# Tuning a minibinder against a DUF1670 protein

The target, a DUF1670 domain-containing protein from Bacillota: MNQVFRKHGAPGLYHDIGPSISHKAWIVSIYLEYKTYSEIARTTRHSTTSIKRYIMDFARVVLCIQKGLSLTETAHIAGISERLAREYAGLYLRYNTPEHAERLQDLITKASRNVAGQEQKGGLAVS

The starting binder, 65 residues long: SPLSPEELFEDQRELLAAMLEALAEDTSDEIKVEFKGRTFTVPASFIRKNYRELMEVFFEEDEAQ

Computed backbone of the complex, before any changes:
């Protein structure tokens, strides 16, 4: 209880920084709020190449979640840490809504096409 | 304007708590929760399957003593 209130009372000092979402998940959240890659790059000072990579990793996590895979297996398939996969799962909870459905579905569709191409090369198609 | 990483973390904690509270009171496969003026569809089976992992990220202590 008291620790939460202390985090709100110490502006401008990194010594009192409480828990936060990773910059990768933070960037993905901005994209899901209908920002463009250029807007995100300017705001976060990350390259558009990195932003696109984070967004595609998130989309692969969502695909794995929709297929019923565990978050541990999801992290492995997406090539990211388990902590990041869990943060992306949290974003899925937040953005799996009618208001964000168009952007979320667009990401899922693009990631599905990438997975289909990798399966033609003989990736992890066998259980 | 977008939330900061710290603001988003806290908002995610609050949203997850609201979804967990709704799940505790309703056993339906599809549950809706109101959170900060928006309606969310609670993915009940997903949260039940991944409960520990979600709790570890959003409700774990900031650091070990």
């Amino acid at each position: 209880m008291n620790q939460v209130f202390r985090k709100h009372g110490a502006p401008g000092l990194y010594h009192d920084i409480g828990p936060s979402i990773s910059h990768k998940a933070w960037i993905v959240s901005i994209y899901l709020e209908y920002k463009t890659y250029s807007e995100i790059a300017r705001t976060t000072r990350h390259s558009t190449t990195s932003i696109k990579r984070y967004i595609m990793d998130f989309a692969r996590v969502v695909l794995c979640i929709q297929k019923g895979l565990s978050l541990t297996e999801t992290a492995h398939i997406a090539g990211i840490s388990e902590r990041l996969a869990r943060e992306y799962a949290g974003l899925y909870l937040r953005y799996n809504t009618p208001e964000h459905a168009e952007r979320l579905q667009d990401l899922i569709t693009k990631a599905s096409r990438n997975v289909a191409g990798q399966e033609q090369k003989g990736g992890l198609a066998v259980s | 304007s977008p939330l900061s990483p710290e603001e988003l973390f806290e908002d995610q904690r609050e949203l997850l708590a609201a979804m967990l509270e709704a799940l505790a009171e309703d056993t339906s496969d599809e549950i809706k929760v109101e959170f900060k003026g928006r309606t969310f569809t609670v993915p009940a089976s997903f949260i039940r399957k991944n409960y520990r992992e979600l709790m570890e990220v959003f409700f774990e202590e900031d650091e070990a003593q």

The target site is mostly helical, spanning W26 to I30, I65 to L71 and R83 to H100, plus a loop at P19 to I21. The binder meets it with two helices, its second strand and its N-terminal loop.

Every structure and outcome here is a computer prediction, not a measurement. Each round mutates the parent sequence, the best binder so far. Mutated positions always belong to the binder.

## Round 1. What do L to R at position 8 and L to F at position 54 do?

Result: Predicted affinity is much lower. In the parent, L8 on the first helix rests against target I21 and R94, while L54 on the second grazes target R86 and A89. An arginine beside R94 might be repelled, but the variant has no reliable pose to check.

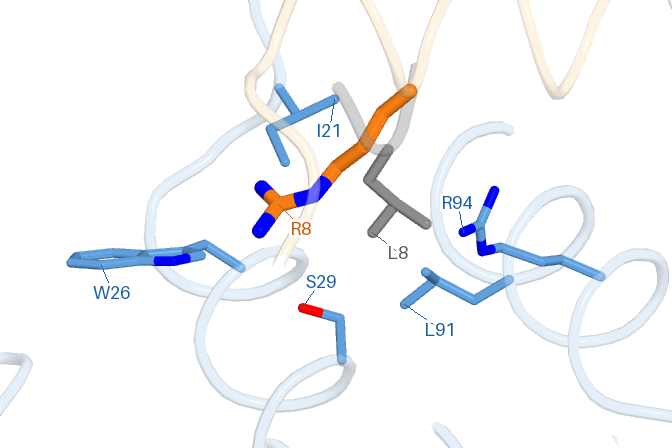
L to R at position 8 near target I21 and R94, with the old side chain gray, the new one orange and target residues blue. The close-ups each come from a single predicted structure, whose polar contacts are dashed; the text goes by what most predictions agree on, which may be fewer bonds.

## Round 2. How about L to I at position 15 and D to E at position 62?

Result: The pair is predicted to destabilize the complex. Either residue at first-helix position 15 touches target R94, and loop position 62 makes no lasting contact. Binder D11 gains packing against R94 as L8 loses it, which hardly explains the drop.

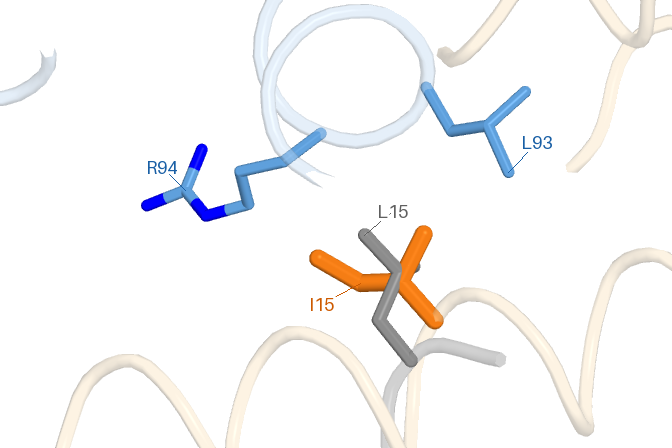
L to I at position 15, with target L93 and R94.

## Round 3. What follows from F to L at position 40 and N to L at position 50?

Result: Predicted affinity falls sharply. On the strand, F40 covers target R94 and T97, but leucine reaches only T97. Second-helix position 50 still meets target L71. Despite some new contacts elsewhere, binder P43 and F46 slip off target L93 and A89, respectively, suggesting a looser hydrophobic center.

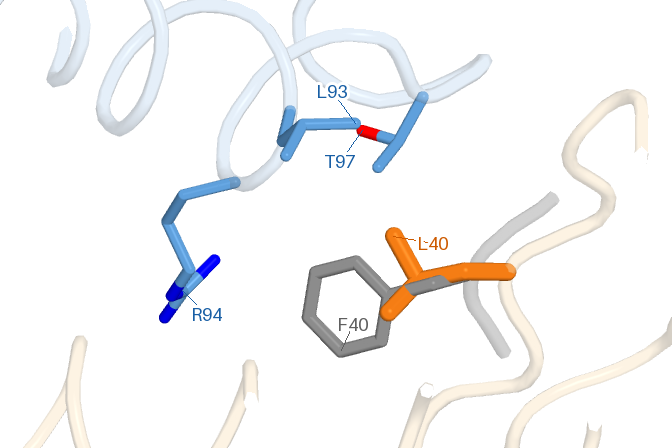
F to L at position 40, with target L93, R94 and T97.

## Round 4. What about L to V at position 8 and T to Q at position 39?

Result: Predicted affinity is essentially unchanged, and the parent stays. Valine keeps target I21 and trades R94 for S29, so a smaller hydrophobic residue seems tolerable. Strand position 39 only brushes target T97 either way.

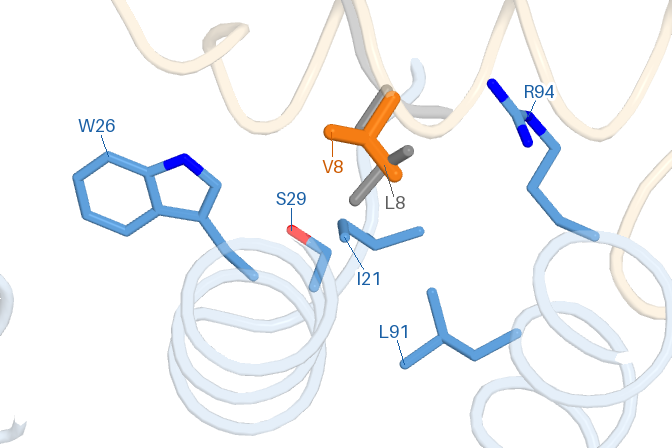
L to V at position 8, with target I21, S29 and R94.

## Round 5. What do L to I at position 15 and V to E at position 57 bring?

Result: Predicted affinity is higher, and both mutations enter the parent. On the second helix, V57 simply lies against target R86. Glutamate keeps that contact and forms salt bridges with target R83 and R86, despite the like charge of target E87 nearby.

Binder E56 loses its own bridge to R86, while the backbone of binder T41 gains hydrogen bonds to target N96. I15 still touches target R94. Charge pairing is the likelier source of the gain, though E57 is never tested alone.

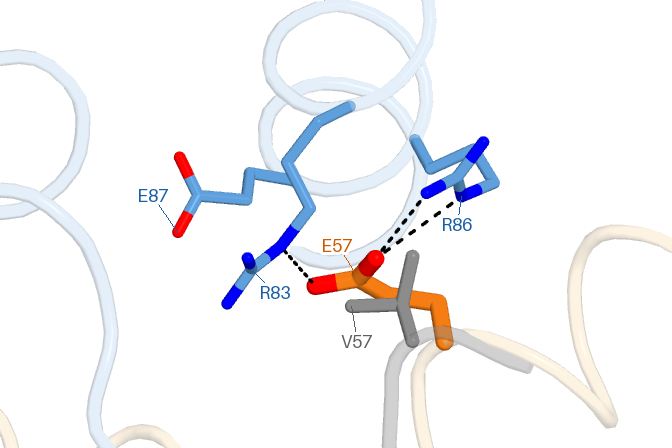
V to E at position 57, with target R83, R86 and E87.

## Round 6. Do L to M at position 16 and K to N at position 49 matter?

Result: The complex is predicted to be about as stable, so neither is kept. First-helix position 16 skims target L93 before and after. On the second helix, the shorter asparagine loses lysine's hydrogen bond to the target G68 backbone and its contact with S70. Those contacts appear dispensable.

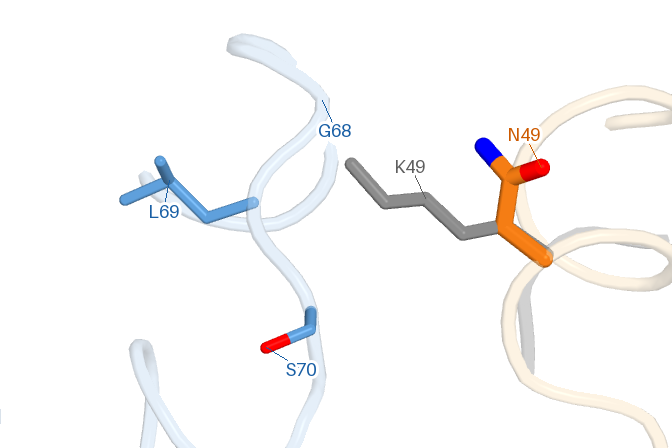
K to N at position 49, with target G68, L69 and S70.

## Round 7. What happens with E to Y at position 6 and E to N at position 57?

Result: These are predicted to destabilize the complex severely, and no trustworthy pose emerges. In the parent, E6 on the first helix touches target S20. Neutral asparagine cannot reproduce E57's salt bridges, a plausible cost, although the bulky tyrosine may also contribute.

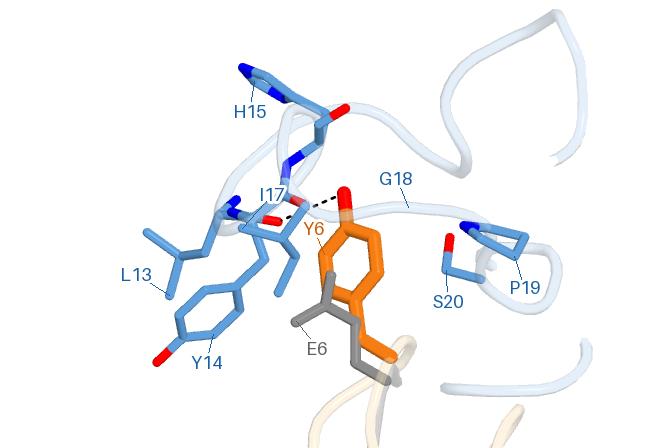
E to Y at position 6, with target residues including P19 and S20.

## Round 8. How do L to A at position 8 and P to E at position 43 fare?

Result: Predicted affinity is far lower. The pose shifts, and neither new residue holds a target contact. Alanine may be too small to replace L8 against target I21 and R94, while glutamate puts a charge where the strand's P43 meets hydrophobic target L93.

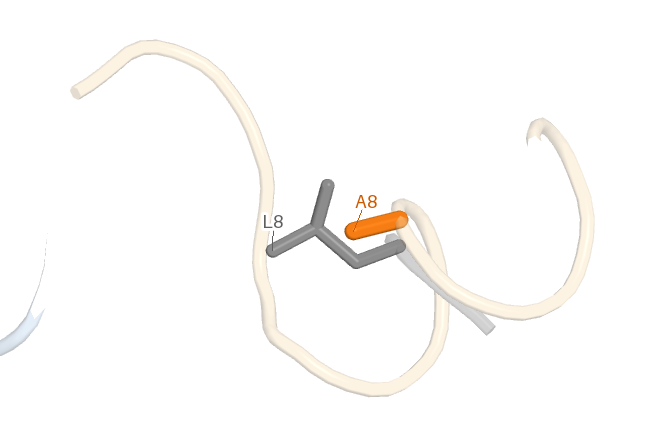
L to A at position 8, with the old binder laid onto the new pose and no target residue close enough to draw.

## Round 9. What comes of L to F at position 8 and F to I at position 9?

Result: A large destabilization is predicted, with no dependable pose. The parent's F9, on the first helix, lies across target P19, S20 and I21. Isoleucine may not cover that loop as a flat ring does, and a larger residue at position 8 could add crowding.

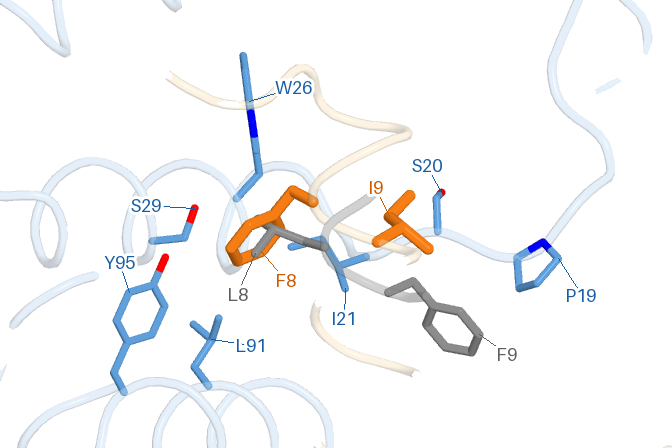
L to F at position 8 and F to I at position 9, laid onto the parent's pose near target P19, S20, I21 and W26.

## Round 10. And F to V at position 9 with N to L at position 50?

Result: Predicted affinity drops steeply, and the binder's placement is uncertain. Valine removes the F9 ring. Leucine cannot make the hydrogen bond that N50 now forms with the target L71 backbone. Both positions have now changed in two heavy losses, but never alone.

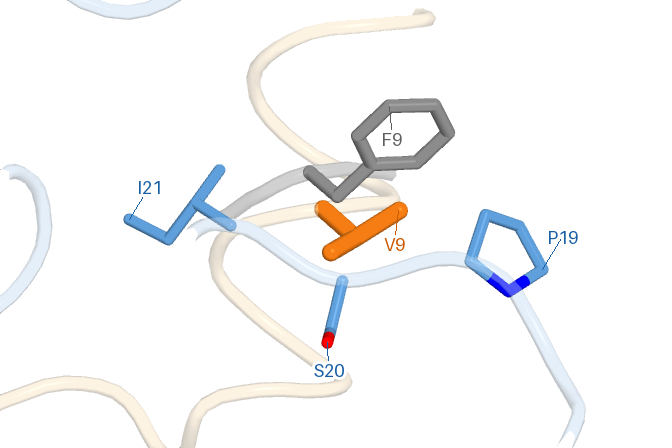
F to V at position 9, laid onto the parent's pose beside target P19, S20 and I21.

## Round 11. What is the effect of P to M at position 5 and M to Y at position 19?

Result: The variant has lower predicted affinity. In the first helix, M5 keeps proline's contact with target W26 and adds I21 and H23, while position 19 stays on target L93. However, binder L8 and Q12 leave target R94, and T41 loses a backbone hydrogen bond to target N96. Those losses may outweigh the additions.

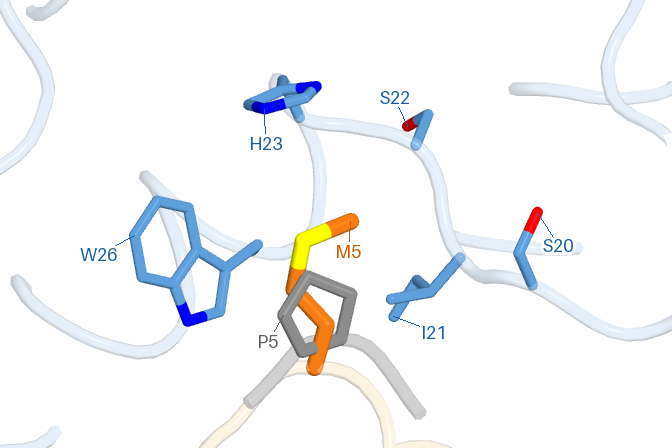
P to M at position 5, with target I21, H23 and W26.

## Round 12. Where do Q to I at position 12 and F to H at position 40 lead?

Result: The pair is predicted to stabilize the complex and joins the parent. First-helix position 12 moves from target G90 and R94 to G90 and L91, a hydrophobic match for isoleucine. Histidine preserves phenylalanine's packing on target R94 and T97 and adds hydrogen bonds to the L93 and R94 backbone.

Binder I15 and L16 also settle against target L93 as P43 and I47 withdraw. Either mutation, or both, could drive the gain.

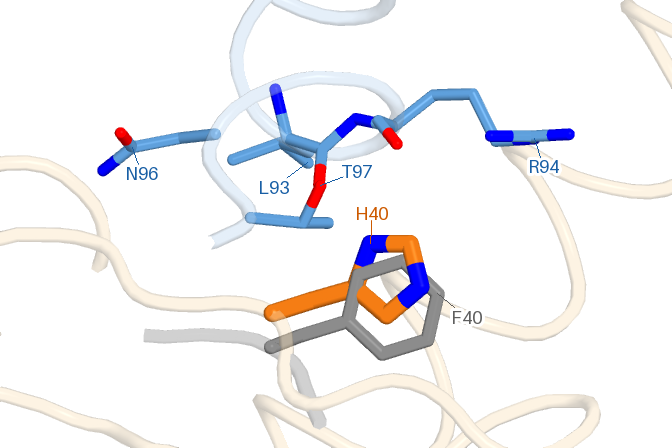
F to H at position 40, with target L93, R94, N96 and T97.

## Round 13. What do L to A at position 16 and L to F at position 54 change?

Result: Predicted affinity goes down. Alanine gives up most of L16's recently gained contact with target L93. F54 extends beyond target L71 to R86, A89 and L93. Its wider reach may crowd the site or simply fail to offset the loss.

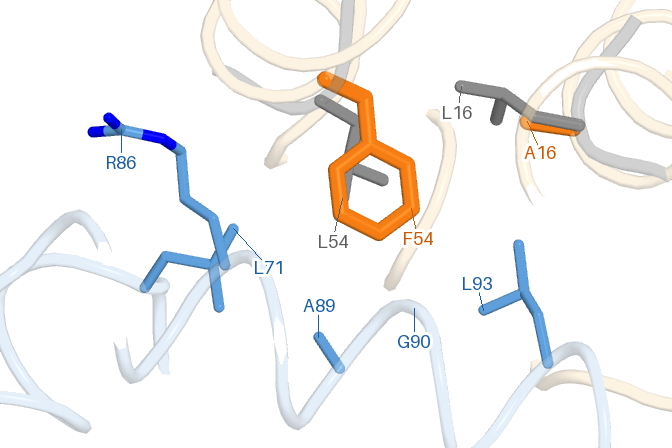
L to F at position 54 and L to A at position 16, with target L71, R86, A89 and L93.

## Round 14. How about P to I at position 2 and D to E at position 11?

Result: Predicted affinity holds level, and the parent is retained. In the N-terminal loop, proline grazes target I30 and K35, whereas isoleucine packs against both and E33, with no evident net benefit. On the first helix, E11 keeps D11's salt bridge to target R94, so either acid seems workable.

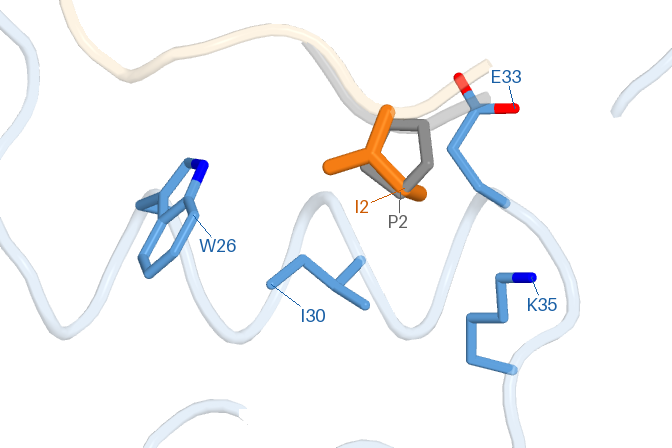
P to I at position 2, with target I30, E33 and K35.

## Round 15. What about L to F at position 8 and E to D at position 61?

Result: Together they are predicted to destabilize the complex. L8 now touches target I21 and L91, while phenylalanine meets I21, W26, S29, R94 and Y95. Binder D11 loses its packing on R94. Loop position 61 has no stable target contact either way, so a poorly fitting ring is the likelier cause.

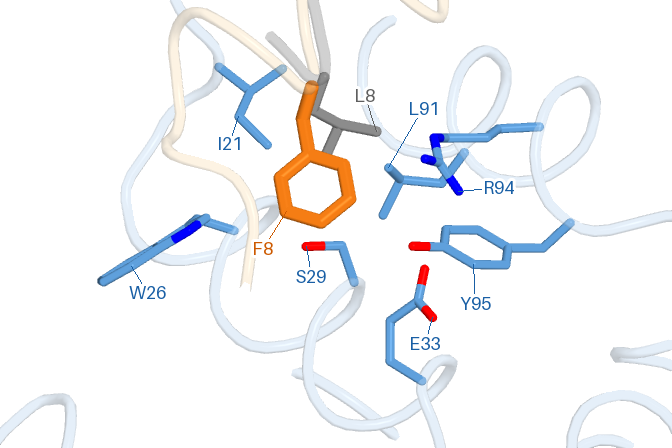
L to F at position 8, with target I21, W26, S29, L91, R94 and Y95.

## Round 16. What follows from I to L at position 47 and M to K at position 55?

Result: Predicted affinity is much the same, and neither is adopted. Both sit on the second helix. Position 47 only skims target L93 and position 55 has no persistent target contact, before or after.

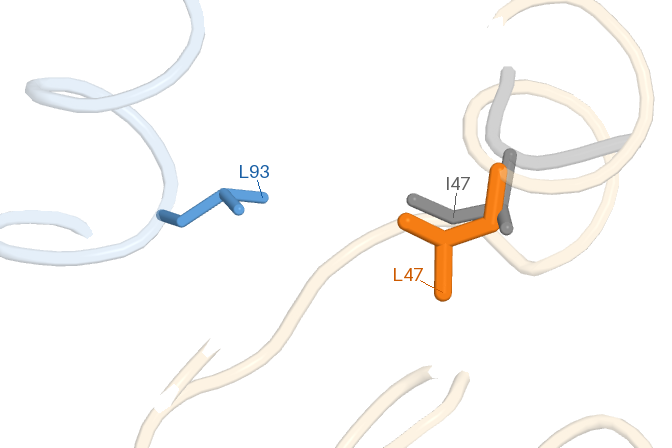
I to L at position 47, with target L93.

## What this target wants

The best design comes from round 12 and carries I12, I15, H40 and E57. Its modelled interface is confident, and its predicted affinity is higher than the starting binder's.

Final sequence: SPLSPEELFEDIREILAAMLEALAEDTSDEIKVEFKGRTHTVPASFIRKNYRELMEEFFEEDEAQ

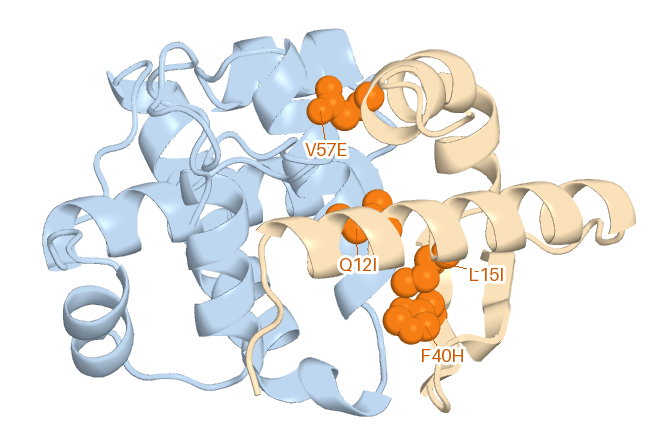
The final complex, with the target pale blue, the binder pale orange and the changed side chains as orange spheres.

Since mutations come in pairs, individual preferences are inferences. The predictions favor hydrophobic cover for target L91 and L93, supplied by binder positions 8, 12, 15, 16, 19, 42 and 46. Position 8 appears to suit leucine or valine, and position 9 an aromatic ring against target P19 to I21.

Around that center, they favor acids at binder position 57, facing target R83 and R86, and at position 11, facing target R94. Histidine at position 40 and asparagine at position 50 offer hydrogen bonds to the target backbone.

The predictions discourage arginine, alanine or phenylalanine at position 8, smaller residues at 9, leucine at 40 or 50, and phenylalanine at 54. Larger side chains that merely touch more of the target bring no predicted gain in these variants.